# A minibinder against a MaoC-like domain-containing protein

The surface covered by this binder is part helix and part strand. On the target, a MaoC-like domain-containing protein from Betaproteobacteria, helices present W32, I35, F36, I55, I56 and M59. Beside them runs a strand through H75, Q78, F80 and L82, and around the border lie charged residues such as R34, D44, R69 and R79.

Target sequence: MLKHAITYTDFQPGDVLGEAVTTFDGSMTHAWRRIFGKPAGGSDTEGAERASLAIILMMRAYCSVVTPRPPGNVHARQRFHLHGVPLPGESIRTVVSCSGKEIKRERRYVELRTEGSGNDGRPLFTGDMTIVWAR

Starting binder sequence: MDDLEIEIDFEEIDAEEFLEALGPDRLDRFREEFGFDPDDLIQILSDALLVLMVYYKRLYGDDDDDDEDYNEILRRAAEDLEEFRREFR

Predicted complex (target, then binder):
Amino acid sequence: MLKHAITYTDFQPGDVLGEAVTTFDGSMTHAWRRIFGKPAGGSDTEGAERASLAIILMMRAYCSVVTPRPPGNVHARQRFHLHGVPLPGESIRTVVSCSGKEIKRERRYVELRTEGSGNDGRPLFTGDMTIVWAR
Amino acid sequence: MDDLEIEIDFEEIDAEEFLEALGPDRLDRFREEFGFDPDDLIQILSDALLVLMVYYKRLYGDDDDDDEDYNEILRRAAEDLEEFRREFR
Repeated sequence: MLKHAITYTDFQPGDVLGEAVTTFDGSMTHAWRRIFGKPAGGSDTEGAERASLAIILMMRAYCSVVTPRPPGNVHARQRFHLHGVPLPGESIRTVVSCSGKEIKRERRYVELRTEGSGNDGRPLFTGDMTIVWAR
Repeated sequence: MDDLEIEIDFEEIDAEEFLEALGPDRLDRFREEFGFDPDDLIQILSDALLVLMVYYKRLYGDDDDDDEDYNEILRRAAEDLEEFRREFR
């Protein structure tokens, strides 16, 4: 029996698809620095670094919640609002929901929203993703 | 700084130029460290670098010049992120 990947018709605008929760420990920062090096500046350089890691947290949540995905999806657009940066040791919750879908010029557009928050619901980020869904 | 907003149209991103500047070793290390599917790596990494540099420009940029050449930002950040950061200080 073949695994059933998520199709366009499975999405319902307004639905919460799921959530991911992870701890922002030092491992992501260390991994990033192994690739791009340690920043030379002070705390605001670390803030910019954490802003880039917020995108990574968002995408991990998307990948873990919206699964299995068919091959051939195309991530066409991304809007990202950053309200704060993750702090070391913070528990990060990301909720993934479907905000819309539309067939346009025979392409299956799916709109997904990611909302990230930290300890005590501290707002971190909102992402709006436009994906051309393969099936 | 209250909010940072960025919008990326991936049809406007030159993925081949970004990959050339980044080099295959860094892309492989990103995959190894963060574990994404190969089809997503370029987009995720370019998003992360753009957010970082736009955030940094909002903190240290002298003018409100929104002449954002995302392909140039990505190319320079991929080549030497710390040198590119220093040019805003």

The 89-residue binder pairs its first strand with the target's strand and lays its third helix across the middle of the site, with its other helices around the rim. Every structure and effect described here comes from a prediction model, not from measurement. Each variant makes one change to the template, the best design up to that point, and is compared with it.

## The central helix

L49E is predicted to be very harmful. In the template, this leucine on the binder's third helix rests against the target's W32 and F36. With glutamate, the model cannot place the binder with confidence, so there are no new contacts to inspect. A likely cause is the cost of stripping water from a carboxylate and setting it against aromatic rings that offer no countercharge.

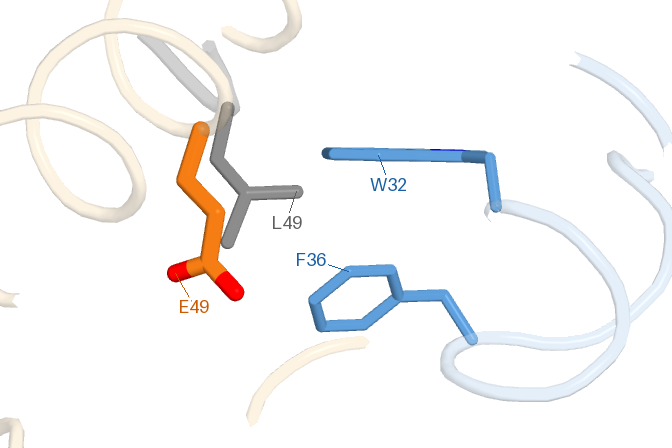
The binder's L49E change beside target W32 and F36, with the old side chain in gray, the new one in orange and target residues in blue. These views use one predicted model apiece and draw its polar contacts as dashes; the text follows the consensus of the predictions, so the two can differ.

With V51H, the modelled interaction also gets much weaker. The valine fits among target A51, I55 and F80, where the helical and strand surfaces meet. The histidine variant has no reliable bound arrangement. Its ring is both larger and more polar than valine, and either property could be at odds with this nonpolar recess.

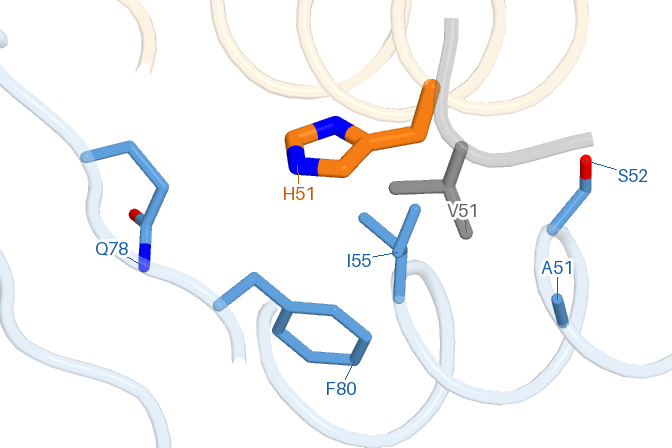
V51H shown with target A51, S52, I55, Q78 and F80.

## The rim around target residues 31 to 40

E82L, on the binder's fifth helix, weakens the modelled interaction. The glutamate lies against target P39 and hydrogen-bonds to the backbone of target A40. Leucine cannot make that bond and finds no consistent partner, and the bond from binder Y60 to target D44 also disappears. This edge seems to offer a polar attachment that a hydrocarbon side chain cannot use.

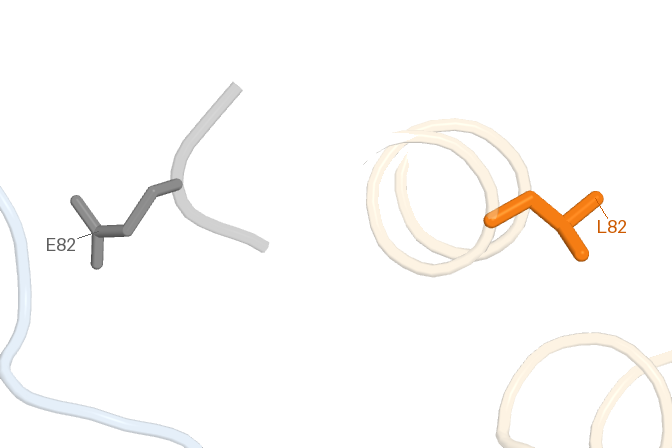
E82L, with the old binder laid onto the new pose and no target residue close enough to be drawn.

E33F, on the second helix, is predicted to be harmful. The glutamate touches target A31 and I35 and forms a salt bridge with target R34. Phenylalanine reaches the same residues but gives up the charge pairing, while binder E82 loses its hydrogen bond to target A40. The added nonpolar surface apparently does not repay these losses.

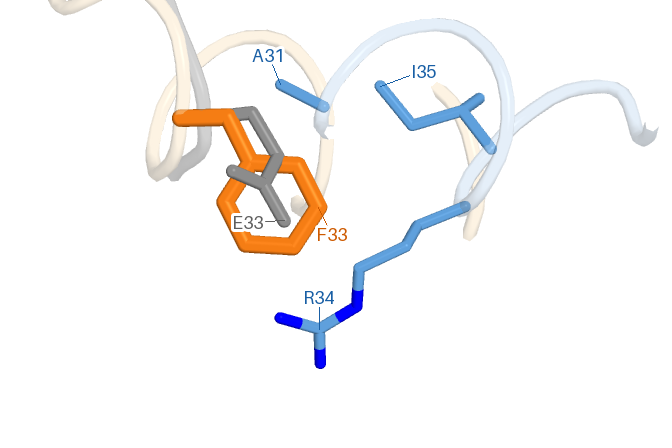
E33F next to target A31, R34 and I35.

F30Y adds only a hydroxyl, yet the modelled interaction gets far weaker. Both rings contact target I35 and I56, so the local contacts do not explain the drop. Elsewhere, binder F36 leaves target C63, binder L45 leaves target W32, and binder D37 loses its salt bridge with target R69. The hydroxyl may be hard to accommodate without shifting this part of the binder.

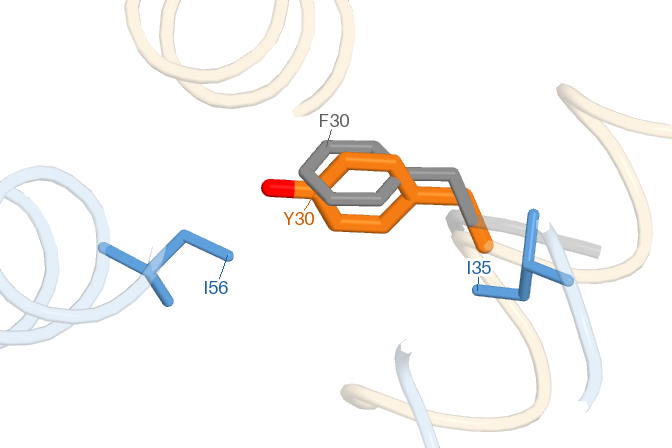
F30Y with target I35 and I56.

## The helix face and the strand edge

For A48N, the prediction is a large loss of binding strength. The binder's alanine sits against target W32, S52 and I56, and with asparagine the complex can no longer be modelled confidently. A methyl group lets a helix approach its partner closely. The longer amide probably lacks room here, and would also need hydrogen-bond partners in mostly nonpolar surroundings.

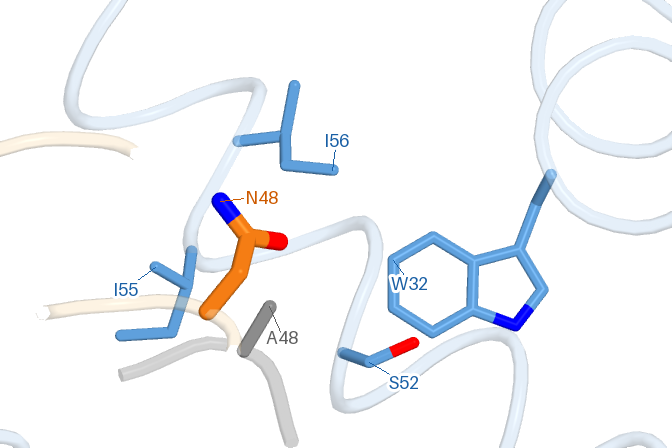
The A48N variant laid onto the earlier design's pose, with target W32, S52, I55 and I56.

L4D makes the modelled interaction weaker. This residue on the binder's first strand shares a backbone hydrogen bond with target L82, and the leucine side chain touches that residue too. Aspartate keeps the bond but loses the side-chain contact, and binder Y55 also parts from target L82. Some contacts appear along the central helix, but the result suggests that strand pairing benefits from nonpolar cover at this end.

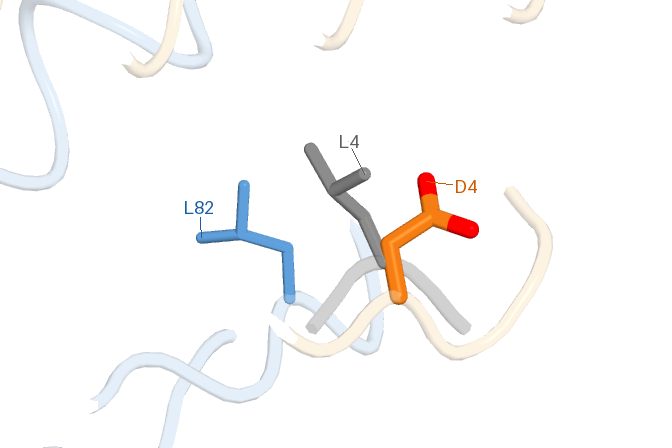
L4D opposite target L82.

## The third helix along target residues 48 to 59

I44T is predicted to be helpful. The isoleucine touches target M59, whereas the smaller threonine touches both M59 and I56. Binder A48 now reaches target I55, and binder D40 gains contact with target M59 and a hydrogen bond to target H75, although some contacts along the strand are lost. Threonine keeps the branched shape with less bulk, which may let the helix settle closer. This variant becomes the template.

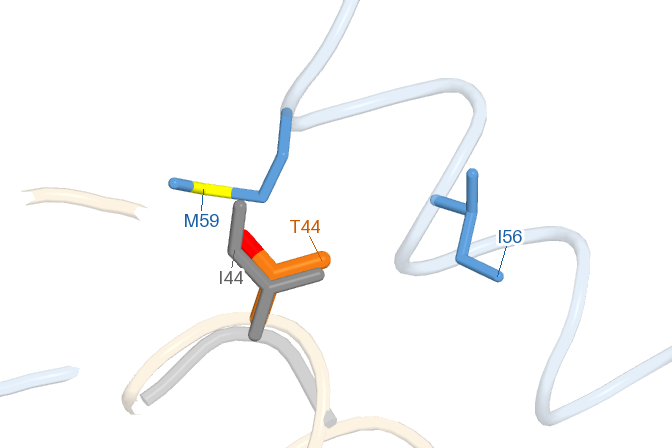
I44T beside target I56 and M59.

With D47M, the modelled interaction gets stronger again. The aspartate touches only target I55 and has no salt bridge. Methionine extends across target I55, M59, H75 and Q78, spanning the helical and strand surfaces. Binder E11 also gains a salt bridge with target R107, while the bond from binder D40 to target H75 is lost. Replacing an unpaired charge with a flexible nonpolar chain that fills the space plausibly accounts for the gain. The template now carries both I44T and D47M.

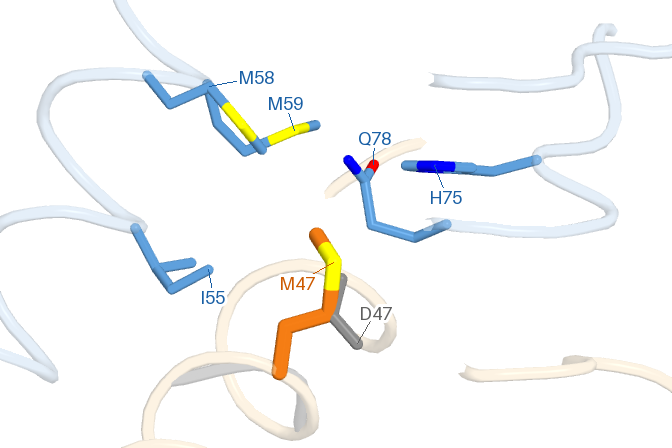
D47M among target I55, M58, M59, H75 and Q78.

L52F is predicted to be harmful. The leucine contacts target W32, A48 and S52, and phenylalanine keeps these while adding target E49. Other contacts are rearranged, however: binder L22, L45 and L59 lose touch with target F36, W32 and D44, respectively, as new ones form elsewhere. The rigid ring may displace its neighbours in a space that leucine already fills.

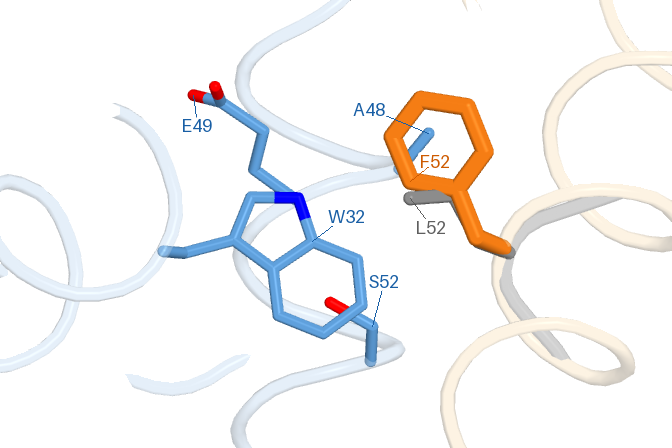
L52F with target W32, A48, E49 and S52.

## The polar border

E7D leaves the modelled interaction about the same. The glutamate, on the binder's first strand, forms a salt bridge with target R79. The shorter aspartate still touches R79 but pairs with target R77. With neighbouring arginines available, this part of the strand seems able to use either acid. The template keeps E7.

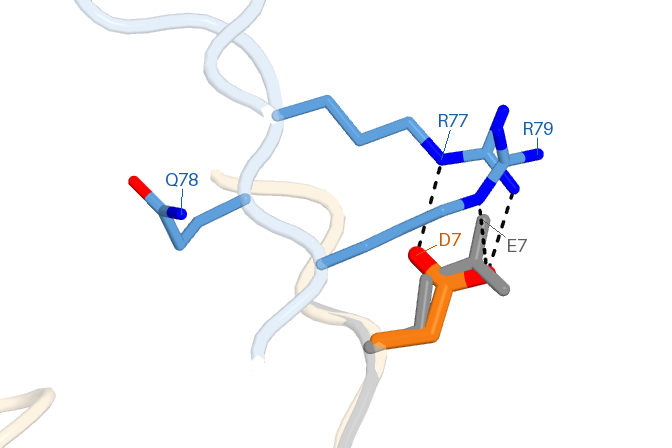
E7D facing target R77, Q78 and R79.

Reversing a charge with R29E is predicted to be harmless. In the template, this arginine on the second helix only grazes target R34 and I35. Glutamate lies against I35 but forms no salt bridge with R34, so a nearby opposite charge does not guarantee a pairing. The position appears to contribute little, and the change is not kept.

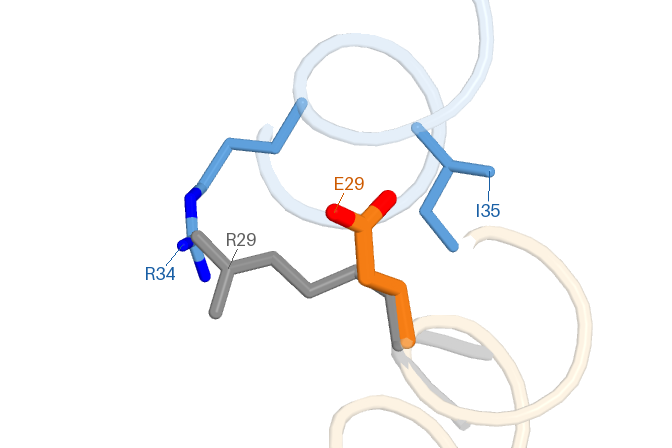
R29E near target R34 and I35.

Q43Y has no clear effect on predicted binding. The glutamine, on the third helix, makes only marginal contact with target H75. Tyrosine rests against that histidine more fully, and binder T44 touches target I56, a contact that comes and goes between models. The extra contact may be too peripheral to matter, and Q43 stays.

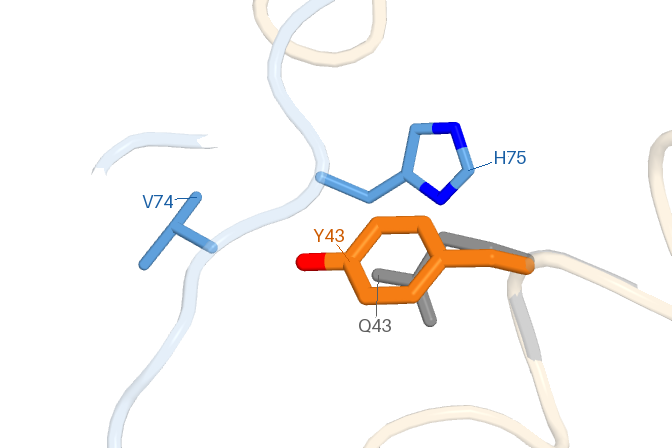
Q43Y alongside target V74 and H75.

## Around target W32, I35 and F36

With F34Y, the modelled interaction is essentially unchanged. The binder's phenylalanine nestles among target M28, A31, W32, I35 and I56, and its backbone hydrogen-bonds to target R60. Tyrosine loses the I35 contact and the R60 bond, but gains hydrogen bonds to the backbone of target M28 and W32. Unlike the hydroxyl at position 30, this one finds partners on the target, which may be why it is tolerated. The template retains F34.

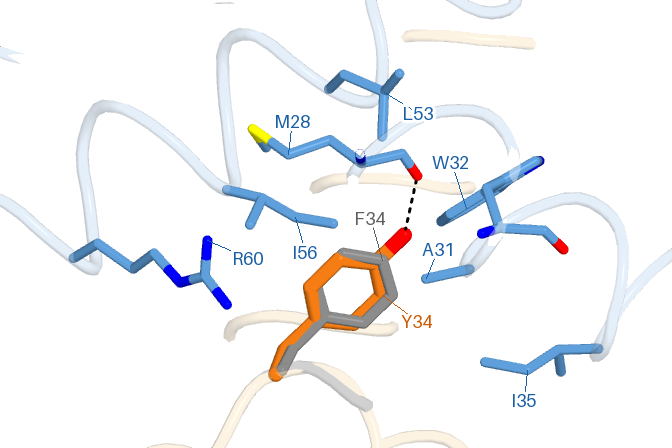
F34Y surrounded by target M28, A31, W32, I35, L53, I56 and R60.

R26E weakens the modelled interaction. The arginine, on the second helix, touches target I35, and glutamate touches both I35 and F36. Meanwhile binder L22 loses target F36, binder F10 loses target H75, and the backbone bond from binder F34 to target R60 disappears. No salt bridge with the target is broken at position 26, so the cause is unclear. A carboxylate beside this nonpolar patch may be less suitable than arginine's long chain.

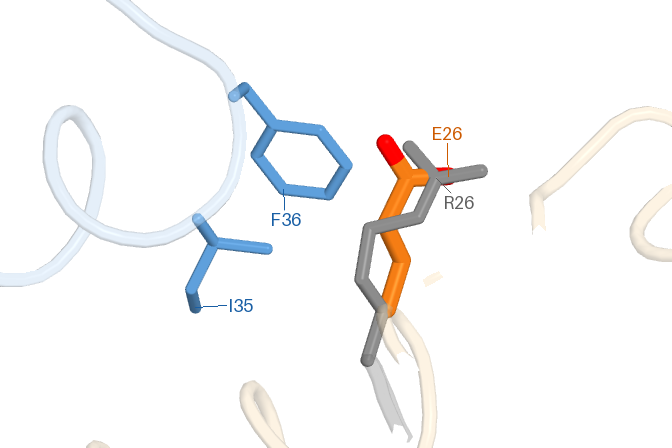
R26E with target I35 and F36.

## The paired strand and the binder's C-terminal end

I6V is predicted to be harmless. In the template, this strand residue engages target F80 through a backbone hydrogen bond, and valine preserves it. Both side chains are beta-branched and well suited to strands, so the missing carbon probably matters little. The change is not carried forward.

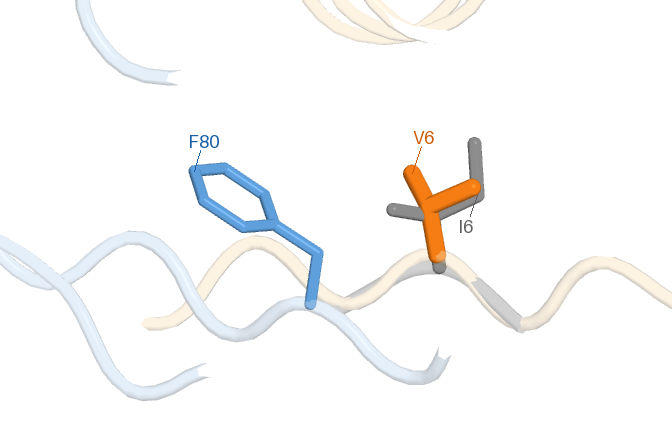
I6V opposite target F80.

Under L81F, the modelled interaction gets weaker. Leucine and phenylalanine both reach target F36 from the fifth helix. With the ring present, binder R26 gains contact with target F36 but binder L22 loses it, binder L52 leaves target W32, and the bond from binder Y60 to target D44 breaks. As at position 52, the added bulk may disturb a cluster that already fits.

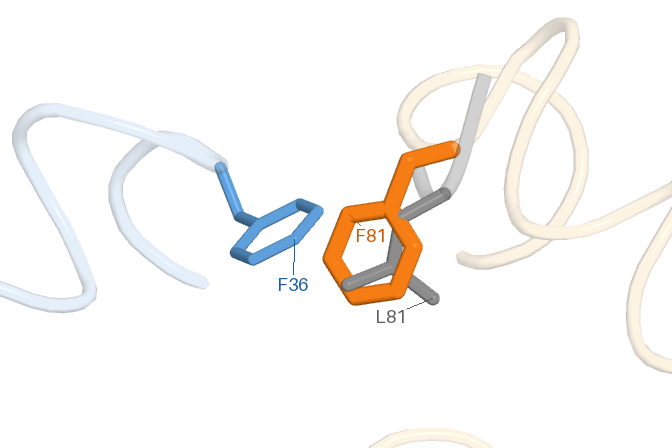
L81F beside target F36.

R89K makes no appreciable difference to predicted binding. The binder's terminal arginine hydrogen-bonds to the backbone of target A40, whereas lysine has no lasting contact with the target. A bond made from a chain end, which is often mobile and exposed to water, may be worth little. R89 remains in the template.

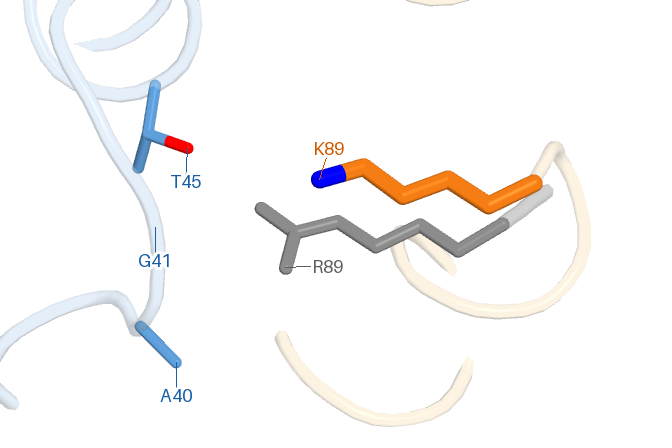
R89K near target A40, G41 and T45.

## The whole interface

The best design overall carries I44T and D47M. Its modelled interaction is much stronger than that of the starting binder, and its interface is predicted with confidence.

Final binder sequence: MDDLEIEIDFEEIDAEEFLEALGPDRLDRFREEFGFDPDDLIQTLSMALLVLMVYYKRLYGDDDDDDEDYNEILRRAAEDLEEFRREFR

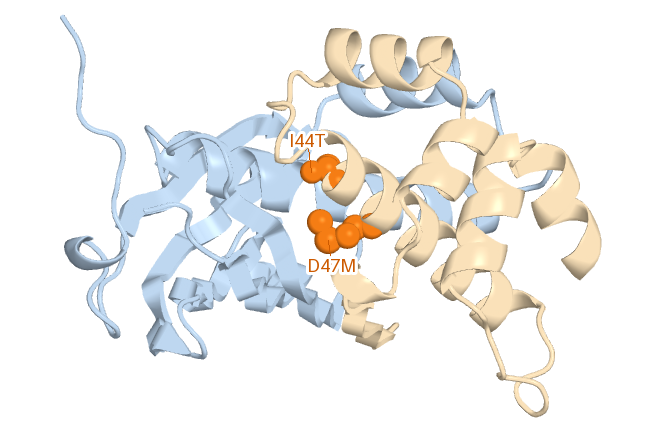
The final complex, with the target in pale blue, the binder in pale orange and the side chains changed by I44T and D47M as orange spheres.

## What the target wants from a binder

The predictions favor a closely fitted, largely nonpolar third helix. Binder position 48 suits alanine against target W32 and S52, position 49 suits leucine against target W32 and F36, and position 51 suits valine between target I55 and F80. The polar or charged replacements tried at these positions are among the most damaging in the models. At position 44, threonine is preferred to isoleucine beside target M59, and at position 47, methionine is preferred to aspartate for reaching from target I55 and M59 to H75 and Q78.

Around this core, the models favor phenylalanine without a hydroxyl at binder position 30, while position 34 accepts either phenylalanine or tyrosine. Leucine is preferred to the bulkier phenylalanine at 52 and 81. The binder's strand pairs with the target's backbone from L82 to Q78, and does better with leucine than aspartate at position 4.

At the rim, the predictions favor keeping binder E33 for target R34, binder E82 for the backbone of target A40, and arginine over glutamate at 26. Positions 6, 7, 29, 43 and 89 tolerate the changes tried without gaining from them. The features to avoid, on this computed evidence, are unpaired polar groups in the core, extra bulk where the fit is already close, and nonpolar replacements for the glutamates that hold the rim.